# Engineering an antibody Fv against a c-type cytochrome

Target, a c-type cytochrome from Arcobacteraceae: MAVSDATESASAKVAAAAPSINAQALFGACAGCHGQNGEKPALGKSQVIQGWDKAKVIEALNGYKDGSYGGVMKGVMKGQVATKSDAEIDALAEFISNL

Starting Fv: VH: QVQLQQSGAELVKPGASVKLSCKASGYTSNITLFYWVKQRPGQGLEWIGEIISVLDLANFNEKFKSKATLTVDKSSSTAYMQLSSLTSEDSAVYYCTRATADVYWGQGTLVTVSA VL: DIQMTQSPASLSVSVGETVTITCRASENLDNQLAWYQQKQGKSPQLLVYAASYLADGVPSRFSGSGSGTQYSLKINSLQSEDFGSYYCQHQGEEHDTFGGGTKLEIK

The two are predicted to dock like this:
């Protein structure tokens, strides 16, 4: 049954050509408030996010997305993350955790 | 890089209203916070309130809730504060502040309320 | 509302001395505290944000510390340009509060 192996190779090749998530570009929208390296408090109010591990970032971003996290800043951050996919959130959190 | 230019000094009569402006120049963003601070001569800093530009959401110190109105003109990057029903207690320097990743202060506007 | 008690209210010191200014809050600020310097006739300038982060361009002789309800600004080896008034500020979600200020004068 060699057909399944050839199909999987072609499928993997097509999948490899798909656009990758550019976490640095995604963070660009965040840097205007959080600083280029996550080192600034957004709007003078947020915690500094530089030094957060990936799990903490994922928890915060998902909390903003579902409305369970934040006060006044909730509306601002929800607008930034509401349309992000799980893959985009994962990539962004990985990028932020290495700042 | 970002500069805040506040409107000029005001000399006004009791009972009048005044509208102060604070224009941001340089790089600007849809997501910004302006807040205003009162300082009477020889006194400390007193937070009046804030407005988050993208939400048109304002929060106030309870003391100033009926005194001050905050707005933002996003197209000109200008924040405004209107002070109503002025009394001598409103004579002060008023600072505007703009926050994104960094915090910038305007030069202050002197308001003098005199009969 | 959060009460902020800043001490001392004034301090007379000489160039070269080390100064500590404190800010006590009625409740946990979760490090959402900034320090400002205001020289006579000028706008306030940010020194420290998030309790301990030094703002860009601020000399390393300044440092912020503390957590919870107690925070400090320390100035090592005071310089002549450091005289003026100092304020702590809590930047809360829906309300900010300034401390009463500390006037730092030349002895």
């Amino acid at each position: 049954m060699a057909v399944s192996d050839a199909t999987e190779s072609a499928s993997a090749k097509v999948a490899a050509a798909a656009p990758s998530i550019n976490a640095q570009a995604l963070f660009g929208a965040c840097a205007g408030c959080h600083g280029q390296n996550g080192e600034k408090p957004a709007l003078g109010k947020s915690q500094v996010i530089q030094g957060w591990d990936k799990a903490k970032v994922i928890e915060a971003l998902n909390g903003y997305k579902d409305g369970s996290y934040g006060g006044v800043m909730k509306g601002v951050m929800k607008g930034q993350v509401a349309t992000k996919s799980d893959a985009e959130i994962d990539a962004l959190a990985e990028f932020i955790s290495n700042l | 890089q970002v500069q805040l230019q506040q409107s000029g000094a005001e000399l006004v009569k009791p009972g009048a209203s005044v509208k102060l402006s604070c224009k941001a120049s340089g790089y600007t963003s849809n997501i910004t916070l302006f807040y205003w601070v009162k300082q009477r001569p020889g006194q400390g800093l007193e937070w009046i309130g804030e407005i988050i530009s993208v939400l048109d959401l304002a929060n106030f110190n309870e003391k100033f809730k009926s005194k001050a109105t905050l707005t933002v003109d996003k197209s000109s990057s200008t924040a405004y504060m209107q002070l109503s029903s002025l009394t001598s207690e409103d004579s002060a320097v008023y600072y505007c502040t703009r926050a994104t990743a960094d915090v910038y202060w305007g030069q202050g506007t002197l308001v003098t309320v005199s009969a | 509302d959060i009460q902020m008690t800043q001490s001392p209210a004034s301090l007379s010191v000489s160039v070269g001395e080390t100064v500590t200014i404190t800010c006590r809050a009625s409740e946990n600020l979760d490090n959402q505290l900034a320090w400002y310097q205001q020289k006579q006739g000028k706008s306030p300038q940010l020194l420290v944000y998030a309790a301990s982060y030094l703002a860009d361009g601020v000399p390393s002789r300044f440092s912020g510390s503390g957590s919870g309800t107690q925070y400090s600004l320390k100035i090592n080896s005071l310089q002549s340009e450091d005289f003026g008034s100092y304020y702590c500020q809590h930047q809360g979600e829906e309300h900010d509060t300034f401390g009463g200020g500390t006037k730092l004068e030349i002895k």

The site centres on the target loop from E39 to Q50, flanked by A31–G35, G71, V72, G75, V76 and Q80. Numbering is sequential along each chain, and antibody residues are marked VH or VL. All structures and binding outcomes here come from computation, not experiment.

## Around the central target loop

Round 1 pairs VH S29F in CDR-H1 with VH T100S in CDR-H3, and predicted binding is about the same. The phenylalanine rests against target G32, where serine has no stable contact. VH 100 keeps its hydrogen bond to target L43, which joins backbone atoms and needs no particular side chain. The starting Fv remains the working design.

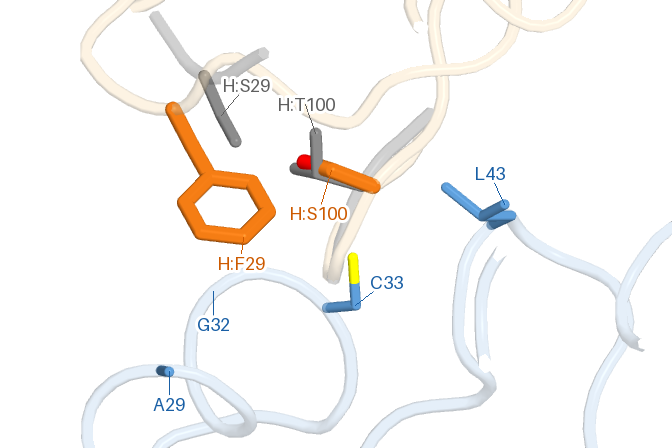
VH S29F and T100S near target G32, C33 and L43, with old side chains gray, new ones orange and target residues blue. The close-ups each come from a single predicted structure, whose polar contacts are dashed; some don't hold up in repeat predictions, and the text doesn't count them.

Round 2 combines VH L55I (CDR-H2), VH T100S, VL Q32S (CDR-L1) and VL Y53R (CDR-L2). The modelled interface improves, and all four enter the working design. VL R53 preserves tyrosine's packing against target V48, while its polar tip adds a hydrogen bond to Q50. VH I55 loses target G75 but keeps V76, which VH V54 now also touches.

The shorter VL S32 gives up a hydrogen bond to the target K45 backbone. VL D96 loses its salt bridge to that lysine, while VL E93 trades a hydrogen bond with target M73 for one with K45. Arginine's reach may help, but no single mutation can be credited.

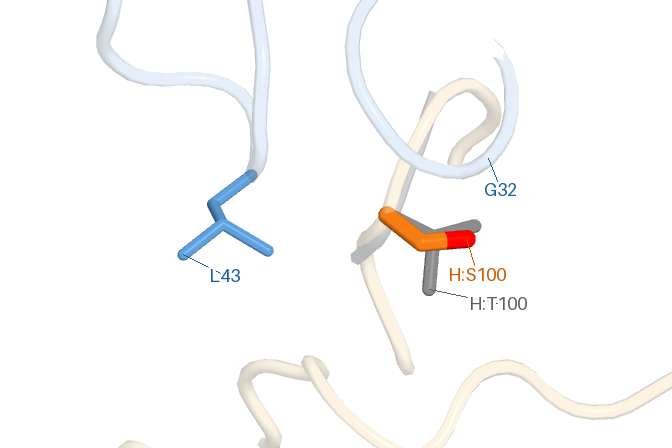
VH T100S beside target G32 and L43.

In round 3, VL Q91S in CDR-L3 is predicted to be tolerated, without gain. Serine retains glutamine's hydrogen bond to the target G44 backbone but loses the packing, suggesting that a small polar group suffices. It is not kept.

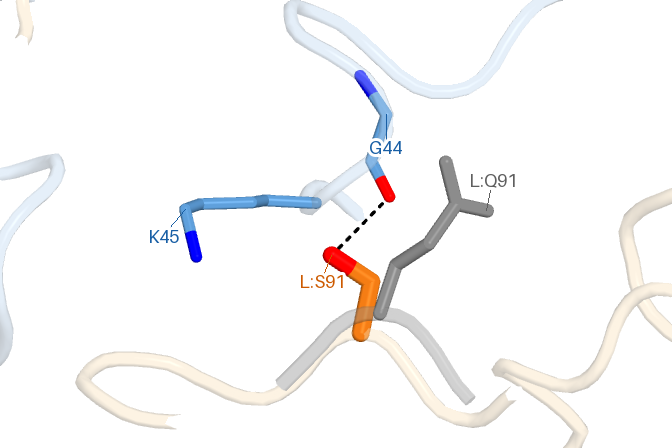
VL Q91S beside target G44 and K45.

Round 4 makes VH S29F and T32A in CDR-H1, leaving predicted binding level and the working design unchanged. The new ring lies against target G32 and C33, and alanine, like threonine, only grazes L43. The salt bridge from VL D96 to target K45 returns, while VH V54 leaves target V76, so gains and losses may cancel.

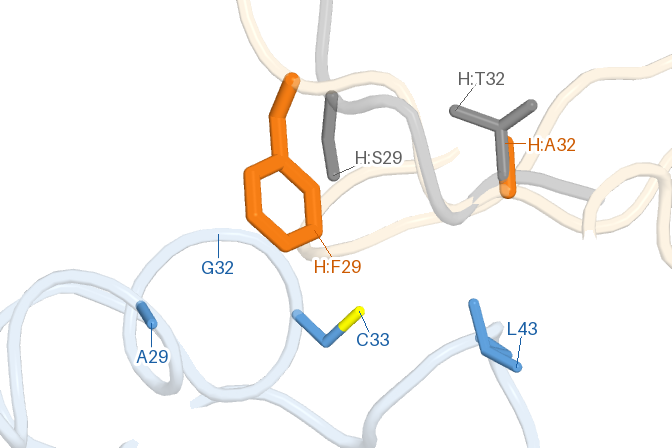
VH S29F and T32A near target G32, C33 and L43.

Round 5 joins VL Q91S to VL D96S in CDR-L3. The modelled interface holds steady, and neither is adopted. VL S91 now only brushes target G44 and K45, without glutamine's hydrogen bond. Neither residue at VL 96 has a lasting contact, so its charge appears dispensable here.

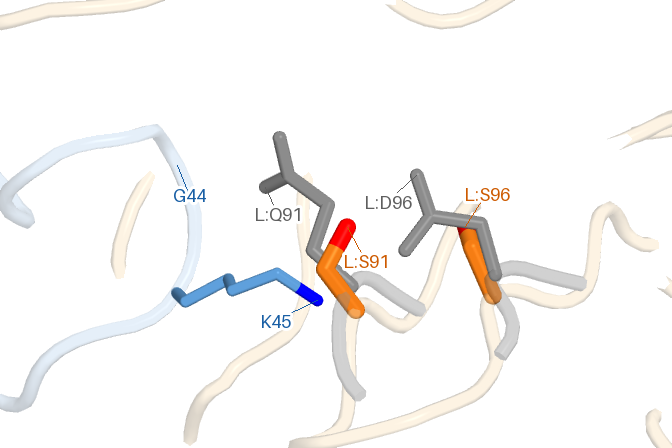
VL Q91S and D96S near target G44 and K45.

## CDR-H2

Round 6 introduces VH S53P, which is expected to enhance affinity and joins the working design. Neither serine nor proline steadily touches the target. Nearby, VH I55 gains contact with target G75 as VH V54 releases target V76. Proline restricts backbone rotation, so it may act by settling the loop into a suitable shape.

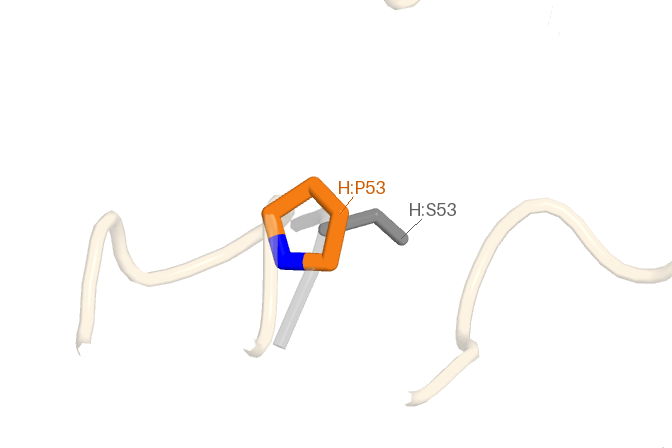
VH S53P, with no target residue close enough to draw.

## CDR-H3 and its surroundings

With VH A101S and VL D96Y in round 7, predicted binding is weaker, and both are dropped. Serine keeps alanine's backbone hydrogen bond to target G32 and its packing against C33 and K40. Tyrosine packs against target K45, which aspartate only skims, and hydrogen-bonds to the G44 backbone. VL E94 gains target V72, but VL Q91 stops packing against target G44. These contacts do not readily explain the decline.

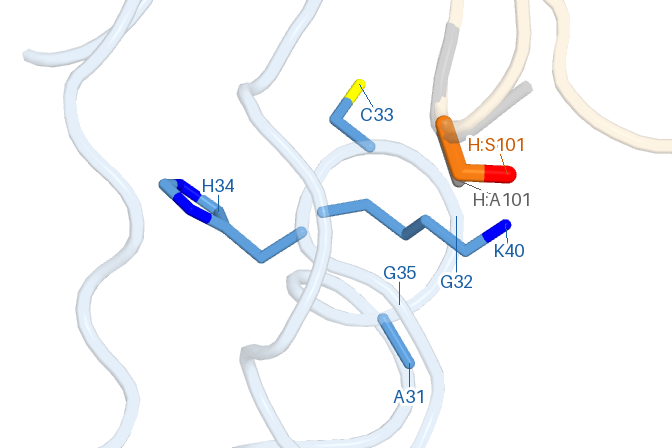
VH A101S among target A31–G35 and K40.

Round 8 tests VH L57F (CDR-H2), VH S100F, VH D102G and VL E94M (CDR-L3). By the model, this variant is far less likely to bind. It cannot be placed reliably, so its contacts are unknown. In the working design, which stays, VH L57 meets target V72, VH S100 bonds to target L43, and VL E94 has no stable partner. Glycine cannot reproduce the salt bridge from VH D102 to target K40, and the added rings may crowd the interface.

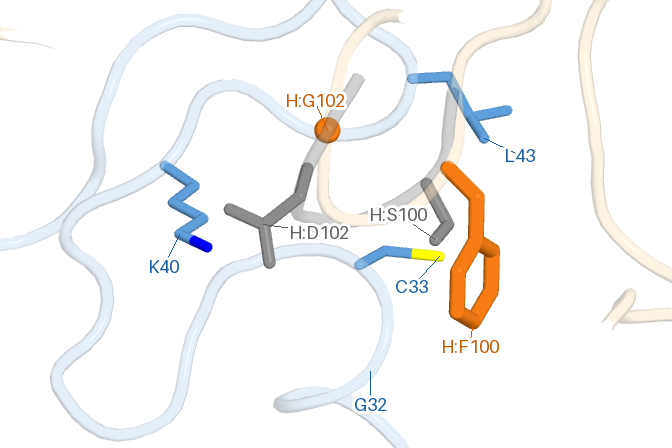
VH S100F and D102G near target G32, C33, K40 and L43.

Round 9 brings VH I31N in CDR-H1 together with VH D102F. The pair is predicted to be severely damaging and is discarded. No dependable complex emerges. Isoleucine's packing against target C33, L43 and Q80 probably suits polar asparagine poorly, and the acid facing target K40 is again removed. Either could be responsible.

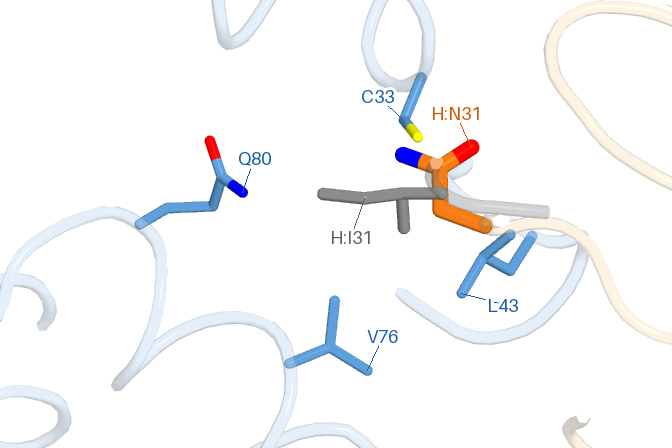
VH I31N near target C33, L43, V76 and Q80.

Round 10 combines VH S100G and A101R with VL R53Y and D56P in CDR-L2. Predicted binding is much weaker, with no trustworthy placement, and none is kept. Arginine may be too large and too positive for alanine's place beside target K40. The VL R53 side chain that bonds to target Q50 is also replaced, while glycine and proline could disturb the loops facing target L43 and K40.

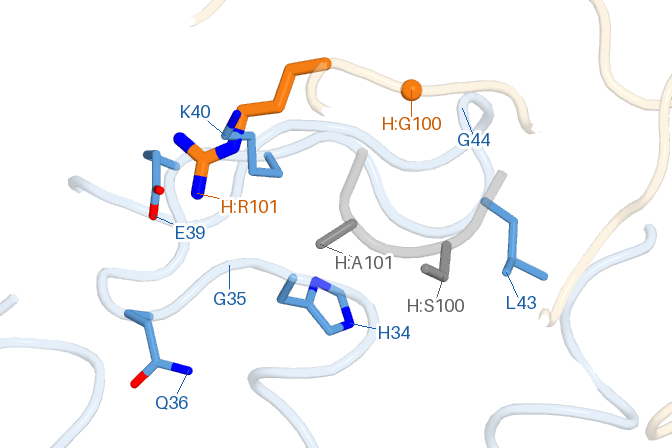
VH A101R and S100G overlaid on the working design's pose, near target E39, K40 and L43.

Round 11, VH A99V with VL E94R, makes little difference to expected affinity and is not carried forward. Valine contacts target L43 as alanine does, and arginine only skims K45 and V72. The tolerated charge reversal suggests that VL 94 is peripheral.

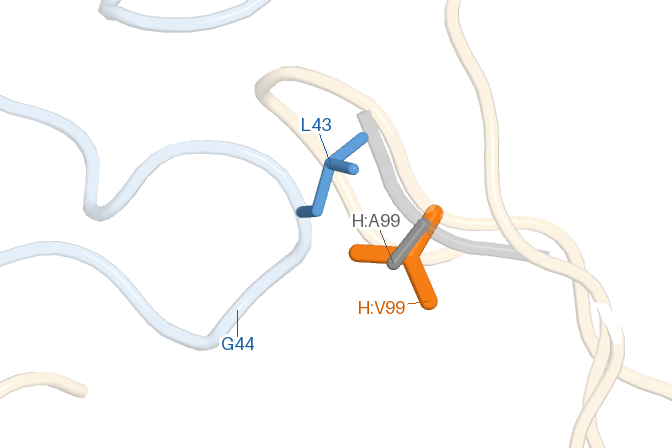
VH A99V beside target L43 and G44.

## The VL loops and the base of CDR-H3

Round 12 tries VL H95S in CDR-L3, which is predicted to be neutral. Neither side chain holds a target contact, consistent with a minor role. The working design keeps histidine.

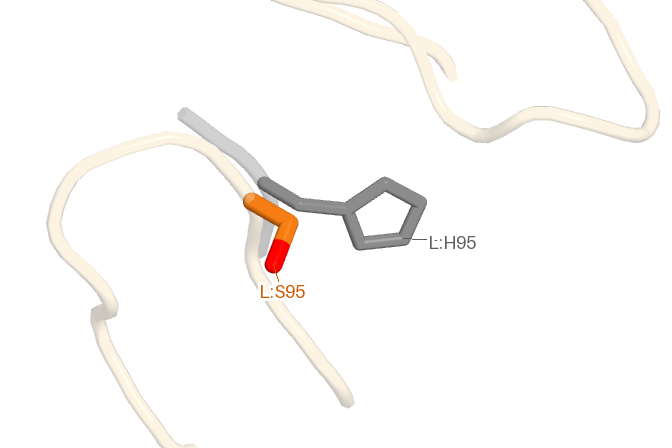
VL H95S, with no target residue within drawing range.

Round 13 pairs VH A99Q with VL A55E in CDR-L2. The combination is predicted to be advantageous and enters the working design. Glutamine extends alanine's packing from target L43 to G44 as well. Glutamate gives a previously idle position a salt bridge to target K40, alongside VH D102. Elsewhere, VH I52 gains target L43, and VL Y49 loses its hydrogen bond to the target E39 backbone. Fuller packing and charge pairing are both plausible causes.

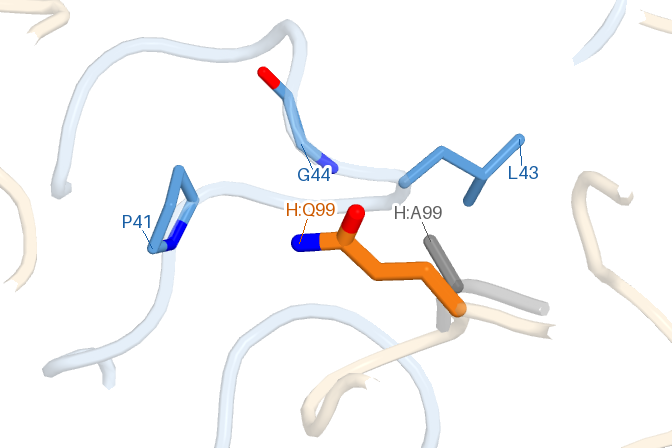
VH A99Q near target P41, L43 and G44.

## CDR-H1 and CDR-L3

Round 14 makes VH S29R, VH I31G, VL S32P and VL Q91T. The modelled interface deteriorates sharply, and the set is rejected. Arginine loses the contact that VH S29 by now makes with target G32, and glycine forfeits isoleucine's packing against C33 and Q80. VL P32 picks up target P41, and VL T91 adds target K45 to G44, apparently without compensating. As in round 9, losing hydrophobic bulk at VH 31 is a suspect.

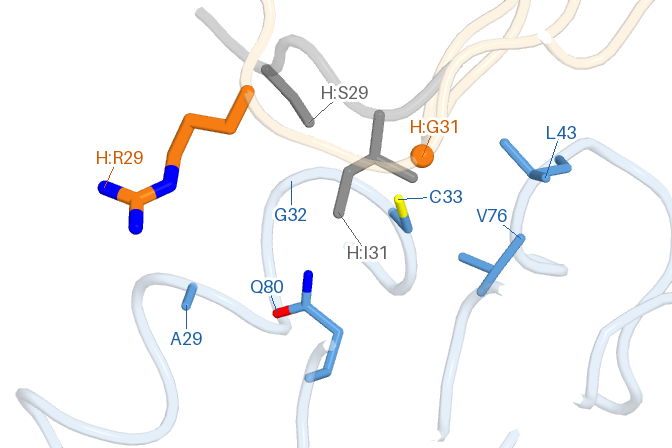
VH I31G and S29R near target G32, C33, L43, V76 and Q80.

In round 15, VH S29F with VL G92T is expected to reduce affinity and is set aside. Phenylalanine adds target C33 to the G32 contact, and threonine preserves glycine's backbone hydrogen bond to K45. VL E93 gains a hydrogen bond to target V72, while VH I52 loses target L43. Since earlier variants tolerate VH S29F, the branched threonine may strain a backbone suited to glycine, though this is not tested alone.

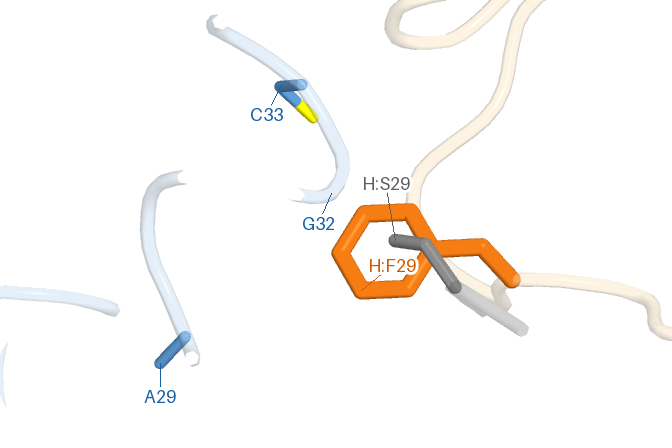
VH S29F beside target A29, G32 and C33.

Round 16 combines VH T32L and A101E with VL E93V and E94M. The model finds binding far less likely, and none is adopted. Without a credible complex, only the old contacts offer clues. VH T32 and VL E94 touch the target lightly, whereas VL E93 engages target K45 and V72, and VH A101 sits against target C33 and K40. Glutamate here and arginine in round 10 both accompany large losses, hinting that size at VH 101 matters more than the sign of the charge.

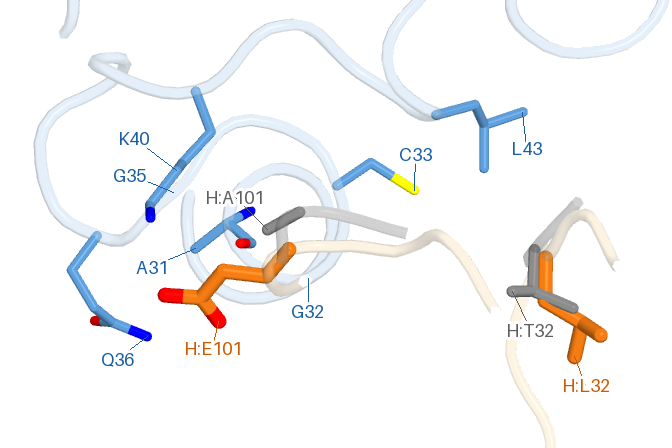
VH A101E and T32L near target G32, C33, K40 and L43.

## The whole interface

The best design carries VH S53P, L55I, A99Q and T100S with VL Q32S, Y53R and A55E. Its predicted binding is far stronger than that of the starting Fv, with moderate confidence in the modelled interface.

Final Fv: VH: QVQLQQSGAELVKPGASVKLSCKASGYTSNITLFYWVKQRPGQGLEWIGEIIPVIDLANFNEKFKSKATLTVDKSSSTAYMQLSSLTSEDSAVYYCTRQSADVYWGQGTLVTVSA VL: DIQMTQSPASLSVSVGETVTITCRASENLDNSLAWYQQKQGKSPQLLVYAASRLEDGVPSRFSGSGSGTQYSLKINSLQSEDFGSYYCQHQGEEHDTFGGGTKLEIK

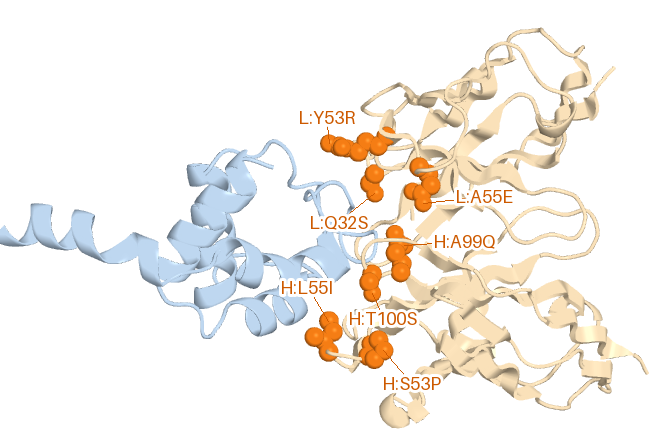
The final complex, with the target pale blue, the binder pale orange and mutated side chains as orange spheres.

The predictions favor acids facing the target's lysines: VH D102 and VL E55 at K40, and VH E50 at K45. They favor aliphatic side chains at VH 31, 33, 52, 55 and 57, covering target C33, L43, V72, G75, V76 and Q80, with proline at VH 53 in support. VL Y49 lays an aromatic ring against target K40 and P41, while long polar side chains at VH 99 and VL 53 reach target G44 and Q50 respectively.

Small residues appear to suit VH 100, VH 101 and VL 92, whose backbones hydrogen-bond to target L43, G32 and K45. The predictions argue against adding bulk there, replacing VH I31 with a polar or tiny residue, or removing the VH D102 charge, although each warning rests on mutations made in combination.